# Nanobody design against PTS mannose transporter subunit IIC

The target is PTS mannose transporter subunit IIC from an unclassified Fusobacterium, possibly a single domain of it.

Target sequence: MGNQIWVAVLCHGNWGKELIEDIKKLFGLKNKFLVFPLLPNMSVEEYREEVEKVLKVAPQNTILISDLYGGTTSNTAIYLGIKYNLNAISGLSFSVILEIDKEEKVEKILEVLFLKQNKNVICVNLIEEFKKI

Starting nanobody, numbered sequentially along the chain: QVQLVEYGGGSVQAGGYLRLSCVASGSISSIYVAGWYRQAPGKERELVASIYDEDGTYYADSVKGRFTISRDNAKNTVYLQMNSLKPEDTAVYYCAAVQRPRPSGLYWGQGTQVTVSS

This is the structural model for those sequences.
């Protein structure tokens, strides 16, 4: 499996871009983080299309992470996660990014975030929550 | 607006090599993400390789270790080096690219035929 994981960051405004840049500067990052800011002048459909254009050329092990449960970024992550068979997480934070970047495999990331007790993170598995509805 | 043109397709014997290039022209901003797809007769189109910046690469399992994607941002060009070619690599190869900044666009080339003989 030697491919690097890509992480698509879906965030309201530009704060997610700045978060990723600061983490990279302070700690380095070994996985690839693509940031998709939801800007005030974007419709829901426009935002979805912008993310989807990149997912069409992104690896099959790409993970989606959003900043706000129940918001446009999370709903976009659910829709595209299901459409492209990708994992989606809500709860963008410094701690979640650091935990994600410790791993080189998606299944290990999911284990660390959701199956082990992890005091450093509070996040939601969006696809699993969608399945319960 | 933006046009992608593929070069370097053709016919080779098994074990041979080819280098494809995809040149972006027109109203160009920087390429954000690019990839190569291929489609053999009777098969679904598949993503072969992709690149984000200079070192964020992906390869399908069927080509890993044999194919290398790279890019030259100064020339707005994406390359696919294909080594140790096999008959099952025979397909039309399509370049795809997403440009930035806004407005962003997803663009496709018209495809180039690669044929690998036994």
């Amino acid at each position: 499996m030697g491919n690097q994981i890509w992480v698509a960051v879906l965030c309201h405004g530009n704060w997610g871009k700045e978060l990723i840049e600061d983490i990279k500067k302070l700690f380095g990052l070994k996985n690839k983080f693509l940031v998709f800011p939801l800007l005030p002048n974007m419709s829901v459909e426009e935002y979805r299309e912008e993310v989807e254009k990149v997912l069409k050329v992104a690896p099959q092990n790409t993970i989606l992470i959003s900043d706000l449960y129940g918001g446009t970024t999370s709903n976009t992550a659910i829709y595209l996660g299901i459409k492209y068979n990708l994992n989606a997480i809500s709860g963008l934070s410094f701690s979640v990014i650091l935990e994600i970047d410790k791993e080189e495999k998606v299944e290990k990331i999911l284990e660390v975030l959701f199956l082990k007790q992890n005091k450093n993170v509070i996040c939601v598995n969006l696809i699993e929550e969608f399945k319960k509805i | 607006q933006v046009q992608l043109v593929e070069y370097g397709g053709g016919s080779v014997q098994a074990g041979g090599y080819l280098r494809l290039s995809c040149v972006a022209s027109g109203s160009i901003s920087s390429i954000y993400v690019a990839g190569w797809y291929r489609q053999a007769p009777g098969k679904e189109r598949e993503l072969v390789a992709s690149i984000y910046d200079e070192d964020g690469t992906y390869y399908a399992d069927s080509v890993k270790g044999r194919f290398t994607i790279s890019r030259d941002n100064a020339k707005n060009t994406v390359y696919l080096q294909m080594n140790s070619l096999k008959p099952e690599d025979t397909a039309v190869y399509y370049c795809a690219a997403v440009q930035r900044p806004r407005p962003s666009g997803l663009y496709w080339g018209q495809g180039t035929q690669v044929t690998v003989s036994s």

All structures and binding effects described here are predicted by computation, and none is measured in the laboratory.

## Trial 1: Q99D/P101R/R102G

The starting design is the first reference. In its CDR3, R102 lies against target M42, while Q99 and P101 make no consistent contact. The triple mutation is predicted to be very harmful. No reliable binding mode emerges, and the simultaneous changes in charge and loop flexibility leave the cause unresolved.

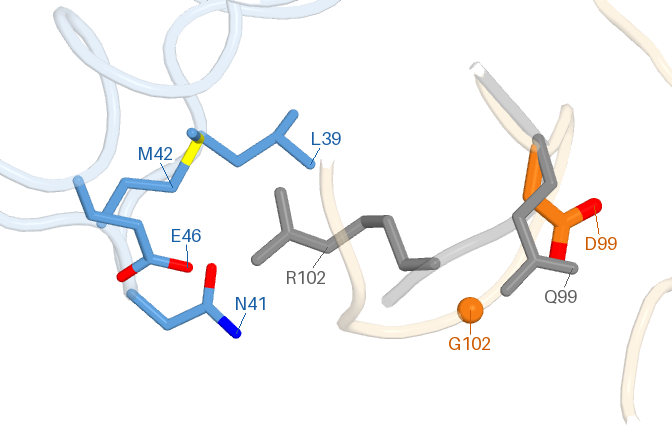
R102G and Q99D are overlaid on the reference near target L39, N41, M42 and E46, with old side chains gray, new ones orange and target residues blue. Here and below, any dashes link polar atoms that lie close in one sampled model; only those that persist from model to model count as bonds in the text.

## Trial 2: Y52F

Y52 in CDR2 rests on target W6, K32 and L34 and hydrogen-bonds to the backbone of F33. With phenylalanine, the modelled interface improves, and Y52F enters the reference. The ring keeps its neighbors and now lies against F33, while binder R102 and S104 gain contacts with target E50. This largely nonpolar patch may reward the ring more than the hydroxyl, which is costly to strip of water.

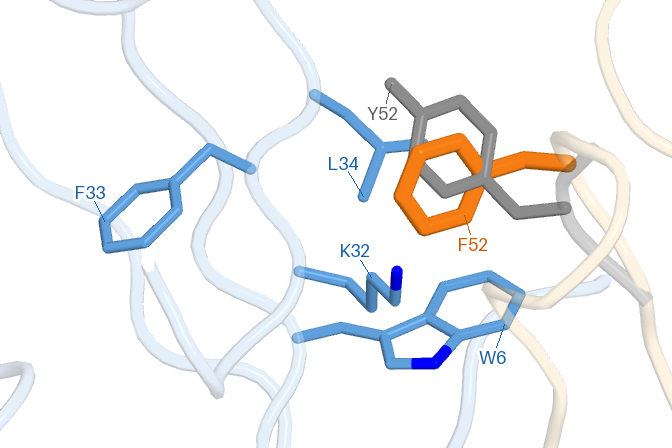
Y52F is shown with target W6, K32, F33 and L34.

## Trial 3: L106D

L106 in CDR3 leans on K53 and K56 of a target helix. Aspartate causes a large decrease in predicted affinity, and the binder cannot be placed with confidence. Although the lysines are positive, leucine probably uses their hydrocarbon stems, which a short, charged side chain covers poorly.

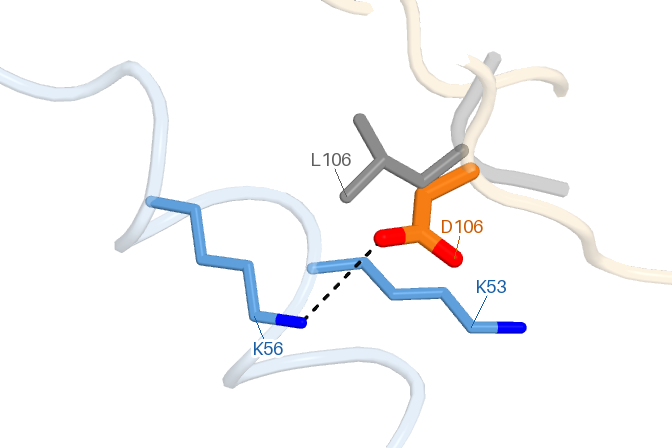
L106D is shown with target K53 and K56.

## Trial 4: E54D

This mutation shortens E54, a CDR2 residue with no persistent target contact. The modelled interface deteriorates sharply, leaving no dependable complex. The charge is unchanged, and the contacts do not explain the result.

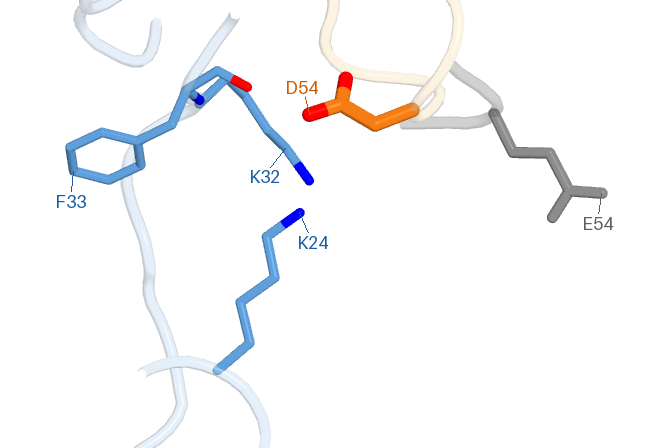
E54D is overlaid on the reference near target K24, K32 and F33.

## Trial 5: F52Y/T57P/R102G

In CDR2, F52 touches target W6, K32, F33 and L34, and the T57 backbone hydrogen-bonds to W6. In CDR3, R102 meets target M42 and E50. Changing all three is predicted to be strongly harmful, and the binding mode becomes uncertain. Proline could disturb the backbone bond and glycine removes a contacting side chain, but no single mutation can be blamed.

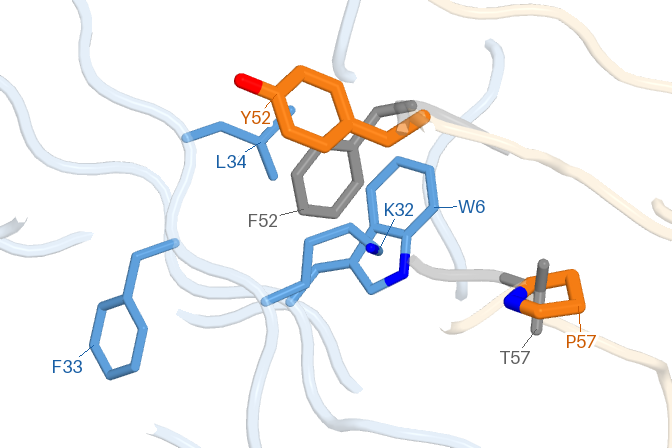
F52Y and T57P are shown with target W6, K32, F33 and L34.

## Trial 6: Y32Q

Y32 in CDR1 sits against target V54. Predicted affinity decreases with glutamine, which only grazes F36 and V54. In this reference, the smaller polar side chain seems to cover the hydrophobic surface less well than the ring does.

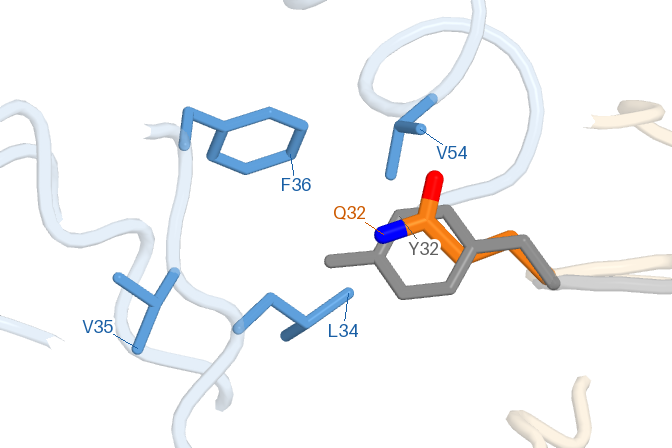
Y32Q is shown with target L34, V35, F36 and V54.

## Trial 7: G56E

G56 in CDR2 makes only faint contact with target Q4, W6 and K32. Glutamate is predicted to be very harmful here, and no trustworthy complex forms in the model. The loop as it stands may accommodate a side chain poorly, but the contacts give no clear reason.

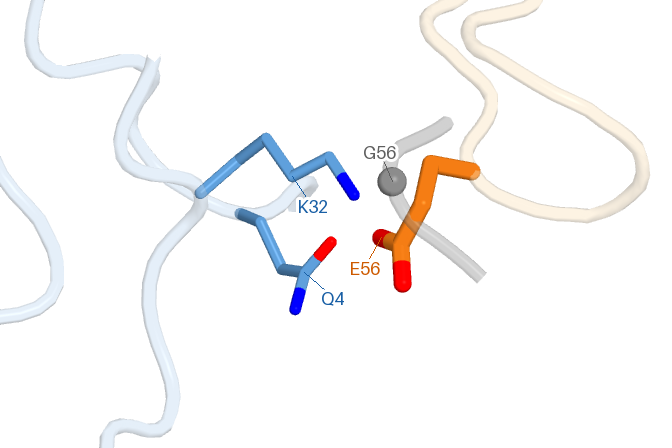
G56E is shown with target Q4 and K32.

## Trial 8: V33I/G56E/S104R

V33 in CDR1 contacts target W6, V54 and V57, G56 brushes Q4, W6 and K32, and S104 in CDR3 hydrogen-bonds to E50 and K53. With all three enlarged, the modelled interface deteriorates severely and the binder has no well-defined position. G56E does as much alone, so little can be inferred about the other two mutations.

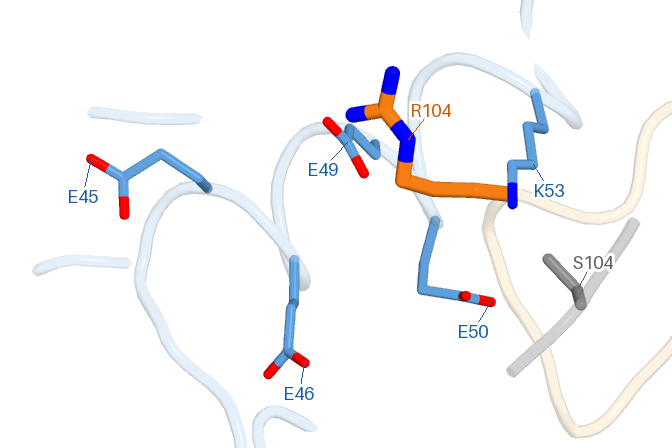
S104R is overlaid on the reference near target E45, E46, E49, E50 and K53.

## Trial 9: R102I

R102 in CDR3 lies across target M42 and E50. Isoleucine brings a steep decrease in predicted affinity. It retains E50 but loses M42, and binder V33 loses target V54, despite new framework contacts from Y37 to target V57 and from L47 to P59. Arginine's reach and positive charge probably suit this acidic region better than a short, branched hydrocarbon.

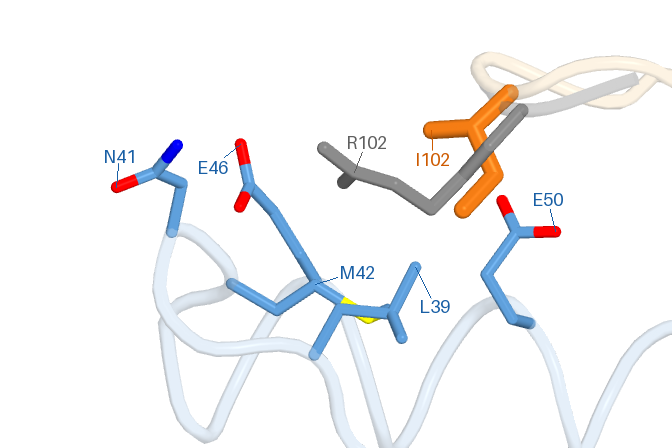
R102I is shown with target L39, N41, M42, E46 and E50.

## Trial 10: Y58E

Y58 in CDR2 covers target N3, W6 and P59. Predicted affinity decreases greatly with glutamate, and no convincing arrangement of the chains remains. Tryptophan and proline offer good surfaces for an aromatic ring, which a carboxylate is unlikely to replace.

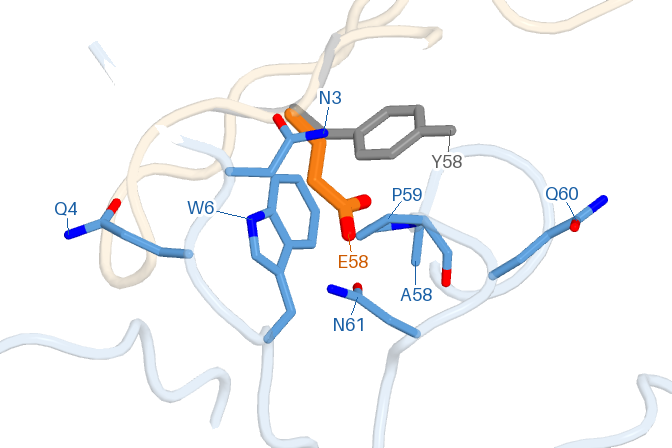
Y58E is overlaid on the reference near target N3, Q4, W6 and P59.

## Trial 11: Y32Q/E54D/G56E

This trial combines the mutations of trials 4, 6 and 7. Binder Y32 rests on target V54, E54 has no lasting contact, and G56 skims Q4, W6 and K32. The modelled interface improves greatly, and all three are carried into the reference.

D54 forms a salt bridge with target K32, and E56 with K24 and K32, while Q32 touches F36 and V54 only lightly. Binder V33 loses target W6, V54 and V57. In the framework, Y37 gains packing and a hydrogen bond to the backbone of target V57, and L47 reaches P59.

Each mutation alone is predicted to be harmful in the same background, so the gain depends on combining them. Together they may let the binder settle slightly differently, bringing its acidic CDR2 residues up to the lysines. Whether all three are needed is untested.

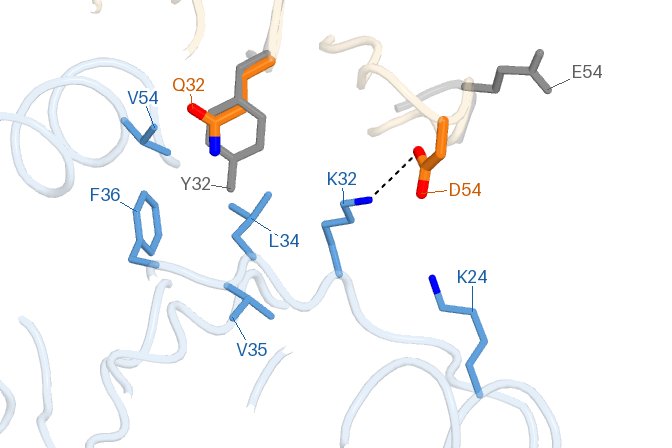
Y32Q and E54D are shown with target K24, K32, L34, V35, F36 and V54.

## Trial 12: S104R

S104 in CDR3 hydrogen-bonds to target E50 and K53. Arginine is predicted to be harmful. It gains a salt bridge to E50, keeps hydrogen bonds involving the backbone, and lies along E50, K53 and V54, but binder V98 loses K53 and V54. In this loop arrangement, the long side chain appears to take over surface that V98 already covers.

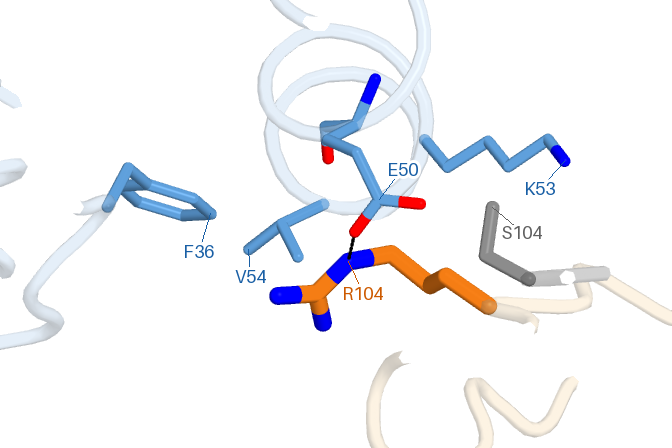
S104R is shown with target F36, E50, K53 and V54.

## Trial 13: P101R

P101 in CDR3 touches target E50 in the current reference. With arginine, predicted affinity increases, and the mutation is retained. R101 forms a salt bridge with target E46, lies against M42 and E50, and hydrogen-bonds to E50 through its backbone. Contacts with target K53 are redistributed: the backbones of binder Q99 and R102 bond to it, while S104 and L106 let go.

The gain plausibly comes from placing a positive charge beside the acidic helix and freeing the backbone from proline's constraint. Trial 1 also includes P101R, but with other mutations and a different reference.

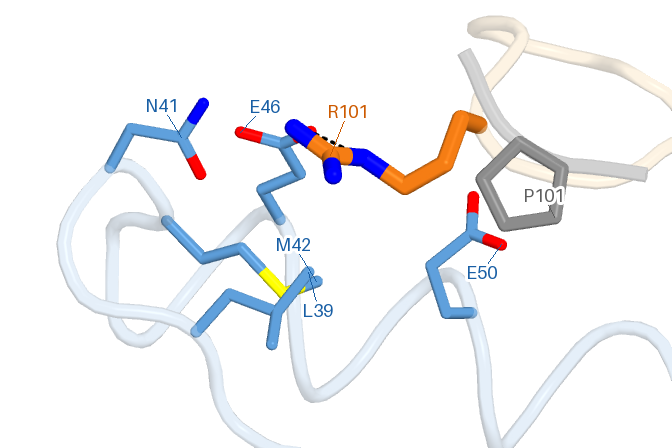
P101R is shown with target L39, N41, M42, E46 and E50.

## Trial 14: F52Y

F52 in CDR2 contacts target W6, K32 and L34. Restoring the starting tyrosine is predicted to be highly harmful, and the model finds no reliable binding mode. The direction agrees with trial 2. Because the starting design does accommodate tyrosine, the adjusted interface may leave less room for its hydroxyl.

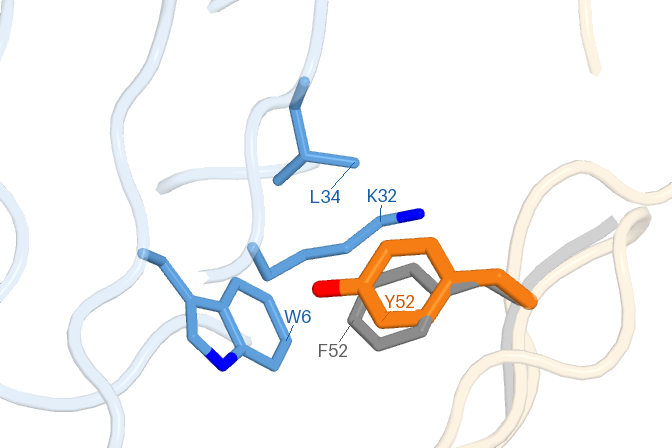
F52Y is overlaid on the reference near target W6, K32 and L34.

## Trial 15: S50L/E56Q/Y58L

In CDR2, S50 touches target W6, E56 forms salt bridges with K24 and K32, and Y58 covers Q4, W6 and P59. After all three are replaced, the modelled interface deteriorates markedly. The binder moves to a different pose, with L50 on target F130, L58 on Y79 and I82, and Q56 against V44, Y79 and R48, to which it hydrogen-bonds. Lost charge, a lost ring and crowding near W6 could each weaken the original site, but their effects are not separable.

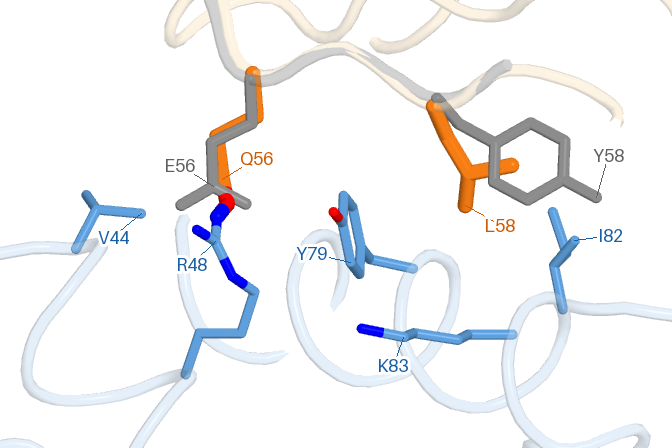
E56Q and Y58L are shown on the superimposed binders with target V44, R48, Y79, I82 and K83.

## Trial 16: F52M

Methionine replaces the CDR2 ring that rests on target W6, K32 and L34. Predicted affinity decreases sharply, and the placement of the binder is uncertain. Hydrophobicity alone seems insufficient, suggesting that the patch favors a flat, rigid ring.

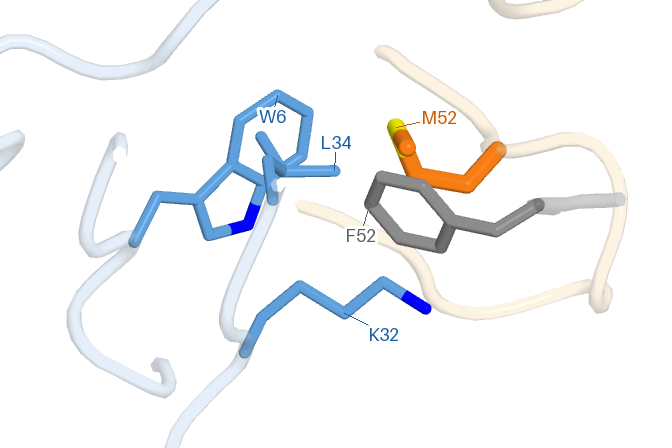
F52M is shown with target W6, K32 and L34.

## Trial 17: S104R

In the reference containing R101, S104 in CDR3 contacts the target through a backbone hydrogen bond to E49. Arginine is predicted to be harmless but no real gain, so the reference is unchanged. R104 keeps the same bond and adds nothing. Unlike in trial 12, the side chain probably points away from the interface.

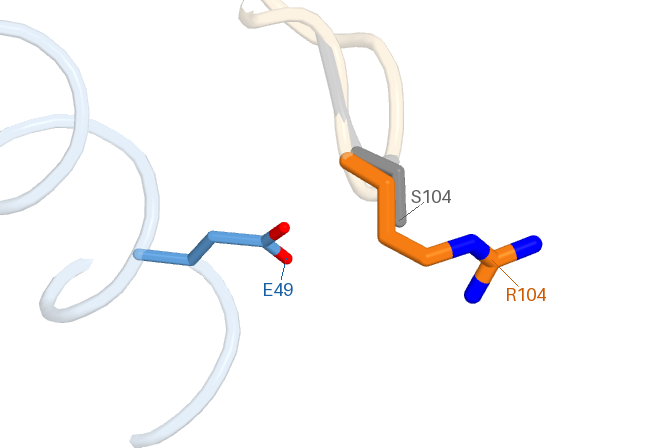
S104R is shown with target E49.

## The final design

The best design is that of trial 13, which carries Y32Q/Y52F/E54D/G56E/P101R. Its interface is modelled with confidence, and its predicted affinity is far greater than that of the starting nanobody.

Final sequence: QVQLVEYGGGSVQAGGYLRLSCVASGSISSIQVAGWYRQAPGKERELVASIFDDDETYYADSVKGRFTISRDNAKNTVYLQMNSLKPEDTAVYYCAAVQRRRPSGLYWGQGTQVTVSS

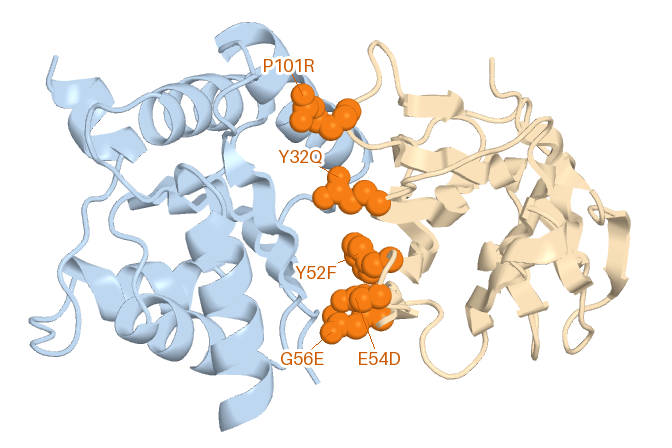
The final complex is shown with the target in pale blue, the binder in pale orange and side chains that differ from the start as orange spheres.

## What the predictions favor

The predictions favor aromatic rings around target W6. Binder position 52 does best with phenylalanine against W6, K32 and L34, and position 58 with tyrosine against Q4, W6 and P59. Framework Y37, L47 and W108 extend this surface across target W6, V57 and P59, although they are not varied here. Along the helix, binder V98 covers K53 and V54, and L106 covers K56 and V57.

Complementary charges flank these contacts. Binder D54 and E56 pair with target K24 and K32, an arrangement favored only when they are introduced together, alongside Q32. In CDR3, R101 reaches target E46, M42 and E50, and position 102 prefers arginine to isoleucine in the background tested.

The predictions disfavor tyrosine or methionine at binder position 52 and acidic residues at 58 or 106. Arginine at 104 is neutral at best, even though it can form a salt bridge. Because these effects depend on neighboring residues, a mutation is best judged in the design that will carry it.